Our target was a cytochrome c from Vibrio, one of a family of proteins that carry electrons with a covalently attached heme.

Target sequence: MNKFAVLALLATPLWVFANDYEKQIDDRQAAFSHIEQELDSAKRLINGSKTDWVELKQHSELLKQYGLVLNDSFPAGSHTGSKAKEKIWDSPGKFDRLLRQMTMSFSDLEKASQRRDPTMANDAIESANSTCRNCHRSYRSRW

The site was mostly helical. It offered an acidic stretch around D26, D27, E36 and E38, a mixed surface running through H59, L62 and Y66, and a greasy pocket lined by F32, F74, F95 and Y139. The binder was a minibinder of 66 residues. It met the target with two helices and a C-terminal tail that ended at L66.

Starting sequence: MSEEEELLEVVGKIKLLAQLALFKTKDYAAATGDDSEAAKQLIASMEAFIRDLEKRYGRRESRYAL

Structure prediction before any mutation:
């Protein structure tokens, strides 16, 4: 092999490492932003029996969709280049339970919309927000 | 209600419907195996539209992001 062929081979691995998880990190960060915005919009929509239940159900549908995005956005090794702590993958059962608690709250919001129950709707939103805060506290890096 | 508050309500409803339409379009394309250029371009255009709305009227960063 001439020296140019050896140099080309050594350069190739750097491109592979640069792009491993950028999409998954972007997807989950956008999903958290959307979830926060949708919970805010849903909360503002609740007005006792005068609530627009069709629109509230639409917000719950979006929340569930972004929850599904999160399920697919945490491949092992993706803490690098993000704010996620590596311990998400050290005890994956605990993190998975928090994600399930959050998505269960979205399903509860959909149920509250179908039942036209503003107390249940407010409780579902508060549960979702509380779960987000717990996840942030446990798994977000300070740095 | 102020003019700015009315505008933000309208933008919020447009964004809500655009996001629902995007997920329905993706689900339909996946369910039917439609990988045509037209379907891809529609999805990309809807994503760009939503991103532009978020950049202008949405939150910059979630405190919960990981």
């Amino acid at each position: 092999m001439n020296k140019f062929a050896v140099l080309a081979l050594l350069a190739t691995p750097l491109w592979v490492f640069a792009n491993d998880y950028e999409k998954q990190i972007d997807d989950r960060q956008a999903a958290f932003s959307h979830i926060e915005q949708e919970l805010d919009s849903a909360k503002r929509l609740i007005n006792g029996s005068k609530t627009d239940w069709v629109e509230l159900k639409q917000h719950s549908e979006l929340l569930k969709q972004y929850g599904l995005v999160l399920n697919d956005s945490f491949p092992a090794g993706s803490h690098t280049g993000s704010k996620a702590k590596e311990k998400i993958w050290d005890s994956p059962g605990k993190f998975d339970r928090l994600l399930r608690q959050m998505t269960m709250s979205f399903s509860d919001l959909e149920k509250a919309s179908q039942r036209r129950d503003p107390t249940m709707a407010n409780d579902a939103i508060e549960s979702a927000n509380s779960t987000c805060r717990n996840c942030h506290r446990s798994y977000r890096s300070r740095w | 209600m102020s003019e700015e508050e009315e505008l933000l309500e309208v933008v919020g409803k447009i964004k809500l419907l655009a996001q629902l339409a995007l997920f329905k379009t993706k689900d339909y394309a996946a369910a039917t195996g439609d990988d045509s250029e037209a379907a891809k371009q529609l999805i990309a255009s809807m994503e760009a539209f939503i991103r532009d709305l978020e950049k202008r009227y949405g939150r910059r960063e979630s405190r919960y992001a990981l």

All the structures were predicted, and the effect of each change was inferred from how a prediction model rated the interface; nothing was measured. The starting design served as the first parent sequence, and a variant replaced it only if it was predicted to be better.

The first trial combined L16E, Q19W and E54D. The modelled interface deteriorated, so the parent sequence stayed. In helix 1, L16 had packed on the target's E55, Q58, H59 and L62; E16 kept only L62 and came close to E38. W19 still packed on H34 and Y66 but lost the hydrogen bonds Q19 had made to both. In helix 2, D54 lost E54's hydrogen bond to H34. Placing one acid near another probably hurt, though the three substitutions can't be separated.

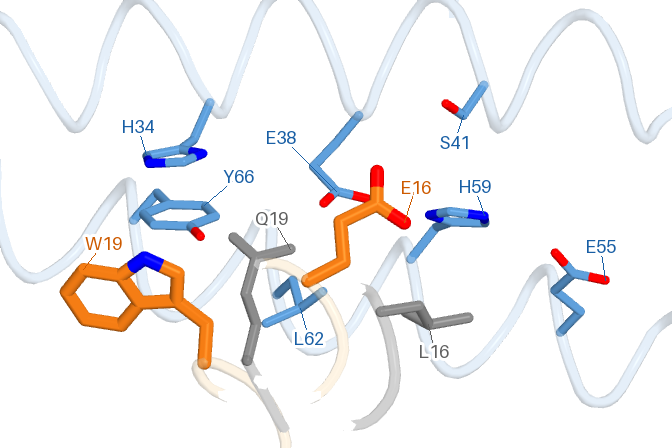
L16E and Q19W near the target's H34, E38, H59, L62 and Y66, with the old side chains in gray, the new ones in orange and the target's residues in blue. These views use one predicted model apiece and draw its polar contacts as dashes; the text counts only contacts that most of the models share.

The second trial took K15I, Q19F and L20K together, all in helix 1. Predicted affinity was lower, and the parent was kept. K15 had hydrogen-bonded to Q37, Q19 to H34 and Y66, and L20 had packed on Q58 and L62. The model didn't place this variant reliably, so its new contacts can't be read. Swapping greasy L20 for a charged lysine may have cost packing, but that is only one of three candidates.

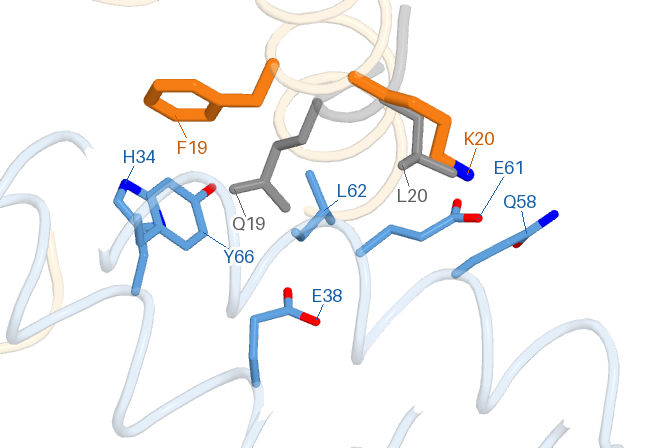
Q19F and L20K near the target's H34, Q58, L62 and Y66.

In the third trial, I50N in helix 2 joined R63Y and L66D in the tail. This was predicted to impair binding severely, and the parent sequence was retained. I50 had no steady target contact. R63 had formed a salt bridge with E36, while L66 had filled the pocket of F32, F74, F95 and Y139. Again the variant had no trustworthy placement. An acid is a poor match for a greasy pocket, which probably explains part of the loss.

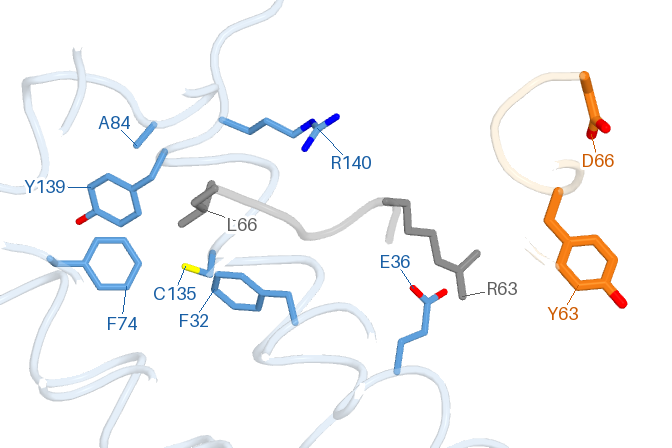
R63Y and L66D, laid onto the earlier design's pose, near the target's E36, F74, A84 and Y139.

The fourth trial brought L20T, R59T and R63W. The modelled interface deteriorated, and nothing was carried forward. L20 had packed on Q58 and L62, R59 had made only marginal contact with S33 and Q37, and R63 had paired with E36. The new pose was too uncertain to interpret. Tryptophan can't replace arginine's positive charge beside E36, a likely contributor among the three.

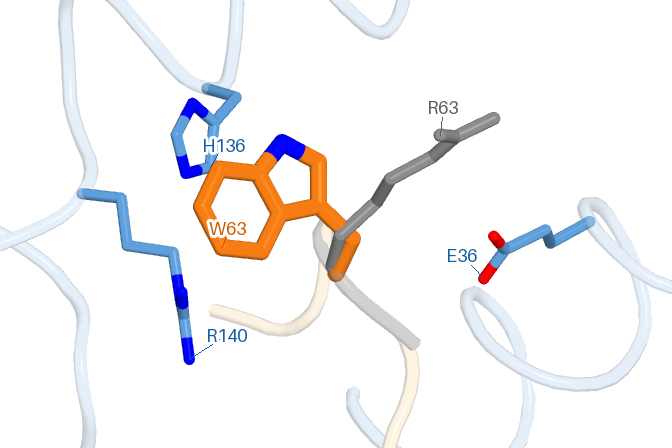
R63W near the target's E36, H136 and R140.

The fifth trial was a single substitution, Q19A. Predicted affinity was essentially unchanged, and the parent stayed. A19 gave up the hydrogen bonds to H34 and Y66 and the packing on Y66, keeping only its contact with L62. Those polar contacts therefore seem to have counted for little in the prediction.

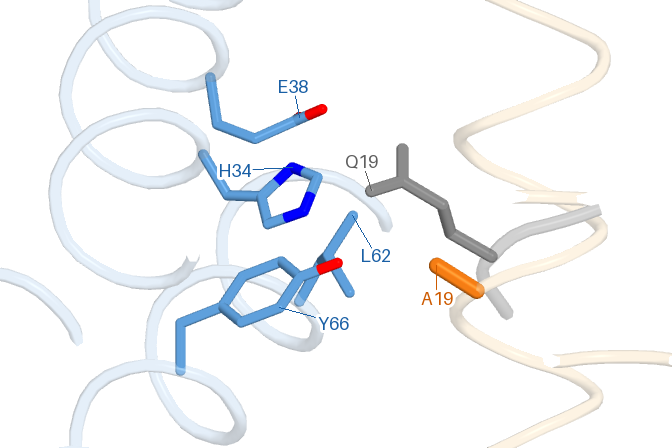
Q19A near the target's H34, L62 and Y66.

The sixth trial combined L16F, E54D and Y64W. The modelled interface improved, and this variant became the parent sequence. F16 packed on the same four residues as L16: E55, Q58, H59 and L62. D54 kept the hydrogen bond to H34. In the tail, Y64 had packed on E36, C132, R133 and H136; W64 covered E36, L39, N129 and C132. R59 also gained a salt bridge with D26, but it had done so in the first trial too, without a better result. Larger aromatic surfaces at 16 and 64 may have helped, though no variant separated them.

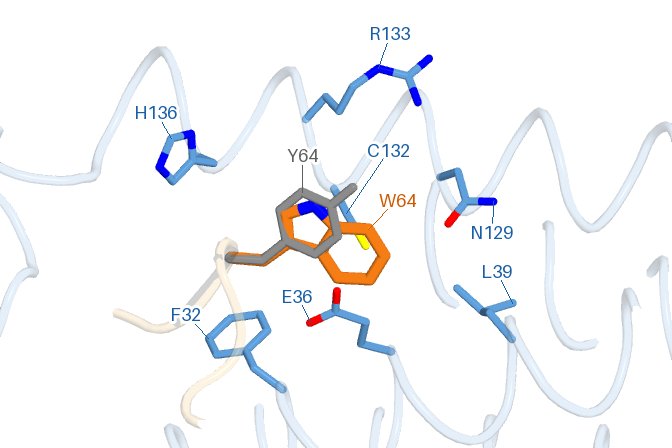
Y64W near the target's E36, L39, N129, C132 and H136.

The seventh trial tested E4R, Q19S and D27N on that new parent. The prediction barely moved, and the parent held. Position 4 touched nothing before or after, and position 27 only grazed Q65 in both versions. S19 kept everything Q19 now had, namely packing on L62 and Y66 and a hydrogen bond to Y66. Elsewhere the binder's K24 and R51 gained salt bridges with the target's E61 and D26, while the binder's E61 lost one with the target's R140. With the edited positions' contacts unchanged, a flat result was unsurprising.

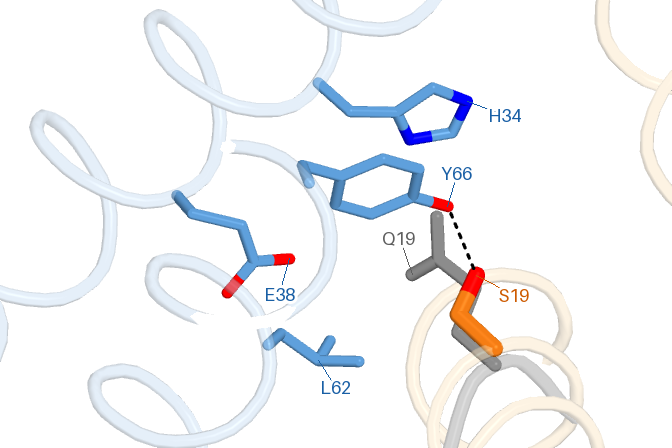
Q19S near the target's H34, L62 and Y66.

The eighth trial joined F23W in helix 1 with S62A and R63E in the tail. Predicted affinity was lower, and the parent was kept. F23 had packed on L62, Q65 and Y66; W23 exchanged L62 for V69. A62 still packed on F32 and S33 but lost serine's hydrogen bond to E36. E63 turned a salt bridge with E36 into a meeting of like charges, probably a good part of the harm.

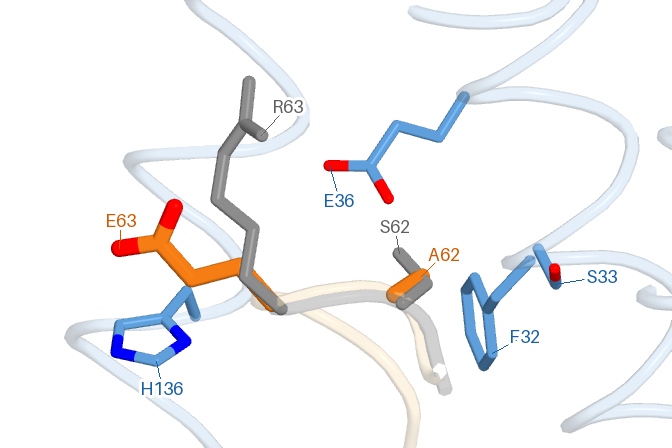
S62A and R63E near the target's F32, S33, E36 and H136.

The ninth trial was Q19R alone. It was predicted to impair binding severely, so the parent remained. R19 still packed on L62 and Y66, and it added packing and a hydrogen bond to H34. Meanwhile K15 lost its hydrogen bond to Q37, and D54 lost its own to H34. The bulkier, charged side chain may have disturbed its neighbours, but the contacts don't fully account for so large a drop.

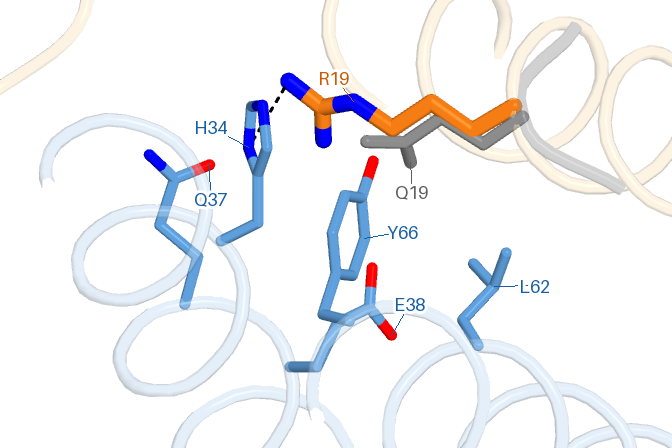
Q19R near the target's H34, Q37, L62 and Y66.

The tenth trial took L20A, F23W and A65L. The modelled interface deteriorated sharply, and the parent sequence stood. A20 merely brushed L62, where L20 had packed on Q58 and L62. W23 kept only Q65. L65 still packed on Q29, and its backbone still bonded to R140, but contact with F32 was gone. Lost greasy packing is a reasonable inference, shared among three changes.

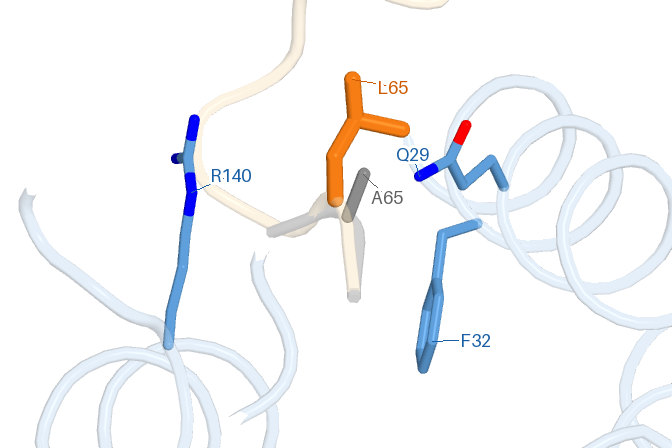
A65L near the target's Q29, F32 and R140.

The eleventh trial combined F16I, R63F and L66A. Predicted affinity was much lower, and none of it was adopted. F16 had packed on E55, Q58, H59 and L62, R63 had paired with E36, and L66 had filled the aromatic pocket. No dependable pose emerged for the variant. Alanine is probably too small to fill the space leucine had occupied, but the other two substitutions could also have contributed.

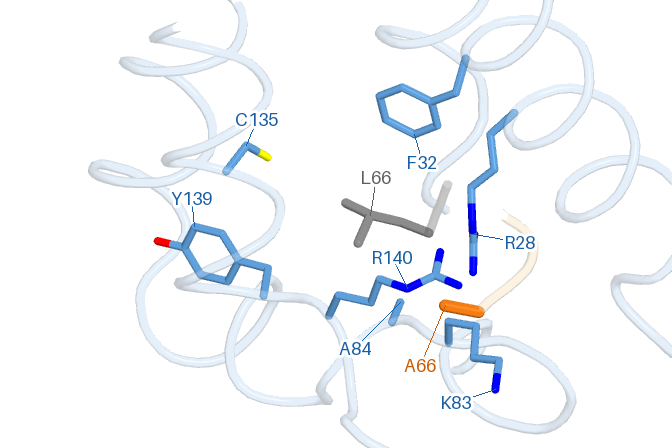
L66A, laid onto the earlier design's pose, near the target's F32, A84, Y139 and R140.

The twelfth trial isolated that last position with L66K. It too was predicted to impair binding severely, and the parent was unchanged. L66 had packed on F32, F74, A84, F95, Y139 and R140, while its backbone bonded to R28, S82 and A84. The lysine variant wasn't placed with confidence. A positive charge suits neither a greasy pocket nor the nearby R140, and here no other substitution shared the blame.

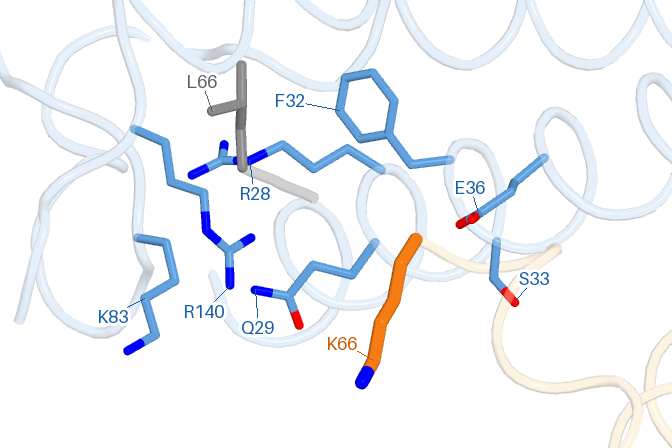
L66K, laid onto the earlier design's pose, near the target's R28, F32, K83 and R140.

The thirteenth trial was R59Y, again alone. It made no real difference to the prediction, and the parent was kept. R59 had formed a salt bridge with D26 and packed on A30 and S33; Y59 retained only S33. The backbone hydrogen bond from R63 to E36 vanished as well. That salt bridge apparently carried little weight.

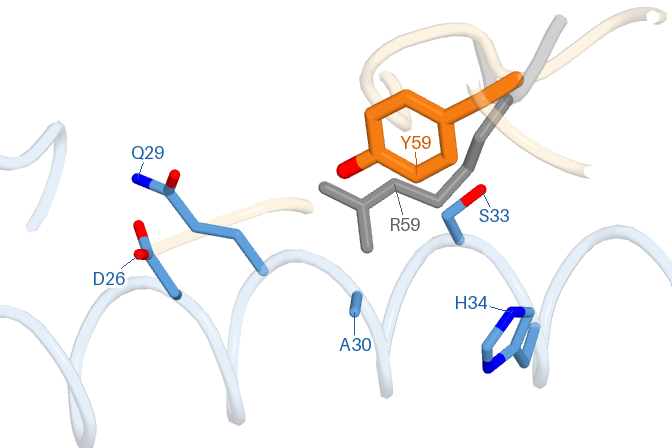
R59Y near the target's D26, A30 and S33.

The fourteenth trial brought F23M, D54Y and R59A. The modelled interface deteriorated, and the parent stayed. M23 packed on E61, L62 and Q65, losing Y66. Y54 kept the hydrogen bond to H34 and added packing on H34 and Q37. A59 lost the salt bridge with D26 and scarcely reached Q37. Losing the aromatic ring beside Y66 may have mattered, but the trial can't isolate it.

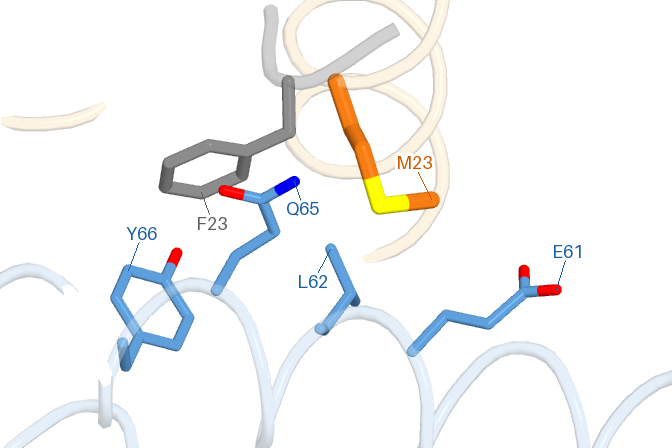
F23M near the target's E61, L62, Q65 and Y66.

The fifteenth trial combined F16S, S62N and A65M. Predicted affinity fell heavily, and the parent was retained. S16 gave up all of phenylalanine's packing for one hydrogen bond to E38. N62 lost its contacts with F32, S33 and E36, and M65 made only faint ones. A small polar residue at 16 can't cover the surface an aromatic one does, a probable but not exclusive cause.

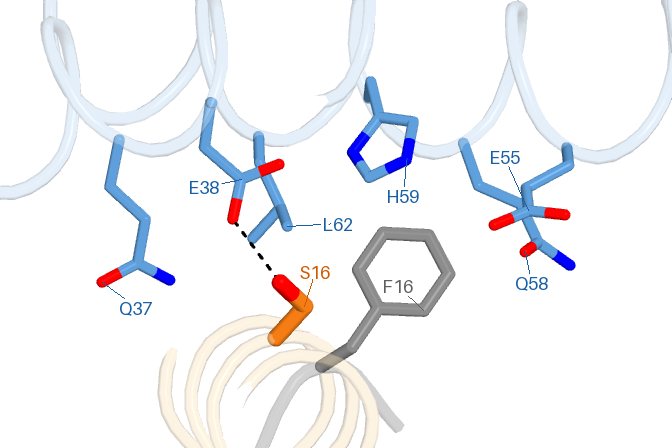
F16S near the target's E38, E55, Q58, H59 and L62.

The sixteenth trial was L20M, S62R and R63Q. It was predicted to impair binding, and the parent carried on. M20 packed on Q58 and L62 just as L20 had. R62 made a salt bridge with E36, while Q63 lost its own and kept a backbone bond only to R140. R59 also let go of D26, A30 and S33. Moving the positive charge from 63 to 62 evidently didn't compensate, although the reason isn't clear from the contacts.

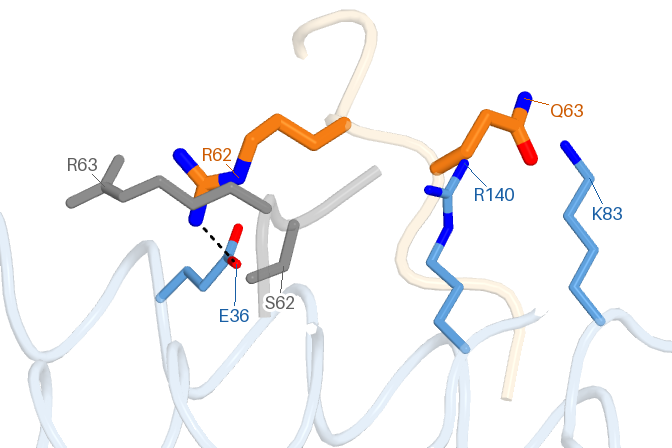
S62R and R63Q near the target's E36, K83 and R140, with the old binder laid onto the new pose.

The seventeenth trial was K15V alone. The modelled interface improved, and V15 entered the parent sequence. K15 had hydrogen-bonded to Q37; V15 touched nothing steadily. Instead R59 swung away from D26, A30 and S33's side of the old contact set, and formed hydrogen bonds to Q37 and, through its backbone, to S33 and Q37. Removing the lysine may have freed Q37 for R59, but that is a tentative reading.

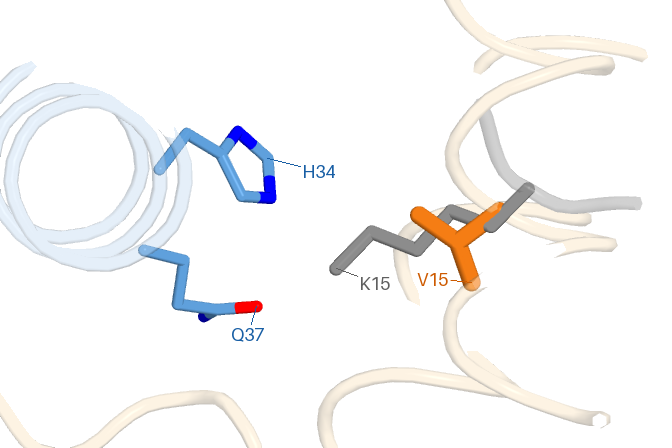
K15V near the target's H34 and Q37.

The eighteenth trial combined E6K, Q19S and L20Q. It was predicted to improve binding, and all three were carried forward. K6 touched nothing, as E6 had. S19 kept the packing on L62 and Y66 and the hydrogen bond to Y66. Q20 only skimmed Q58 and L62, where L20 had packed. Elsewhere F23 reached V69, and the binder's R51 formed a salt bridge with the target's D27. The direct contacts don't explain the gain, and no variant tells us which substitution produced it.

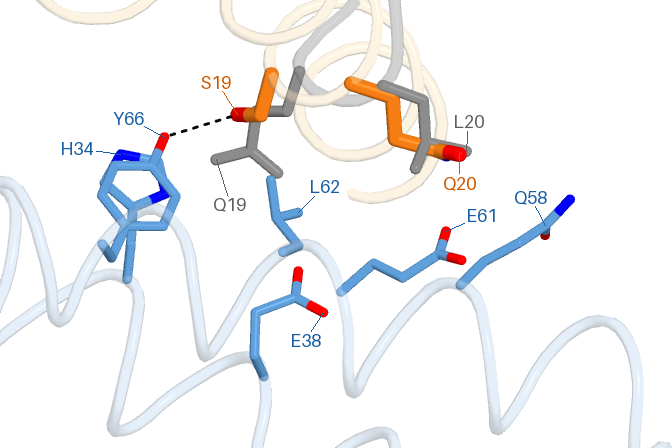
Q19S and L20Q near the target's H34, Q58, L62 and Y66.

That variant was the overall best, with a modelled interface far better than the starting design's.

Final sequence: MSEEEKLLEVVGKIVFLASQALFKTKDYAAATGDDSEAAKQLIASMEAFIRDLDKRYGRRESRWAL

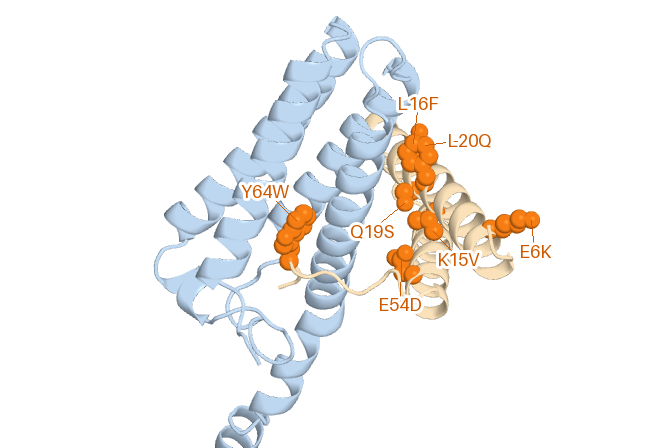
The whole final complex, with the target in pale blue, the binder in pale orange and the side chains that differ from the start shown as orange spheres.

So what does this target want from a binder? The predictions favor, above all, a leucine at the end of the tail, filling the pocket of F32, F74, F95 and Y139. Aspartate, alanine and lysine all did far worse there, and lysine did so alone. Next to it, they favor tryptophan at 64 against E36, L39, N129 and C132, and phenylalanine at 16 over E55, Q58, H59 and L62, though those two arrived together. Glutamate, isoleucine and serine at 16 appeared only in losing combinations.

Arginine at 63 looks worth keeping opposite E36: tyrosine, tryptophan, glutamate, phenylalanine and glutamine all lost, always in company. With the same doubt, keep phenylalanine at 23, serine at 62 and alanine at 65. At 54, aspartate serves well enough, bonding to H34.

Other positions are freer. At 19, small residues such as alanine or serine were tolerated, but arginine alone was very costly. Position 59 accepted tyrosine with little change. Valine at 15 helped without touching the target, and glutamine at 20 came in with a winning set, so a direct contact isn't always worth defending. What to avoid is clearer: charge or lost bulk in the tail's greasy pocket, and, more tentatively, acids facing E36 and E38.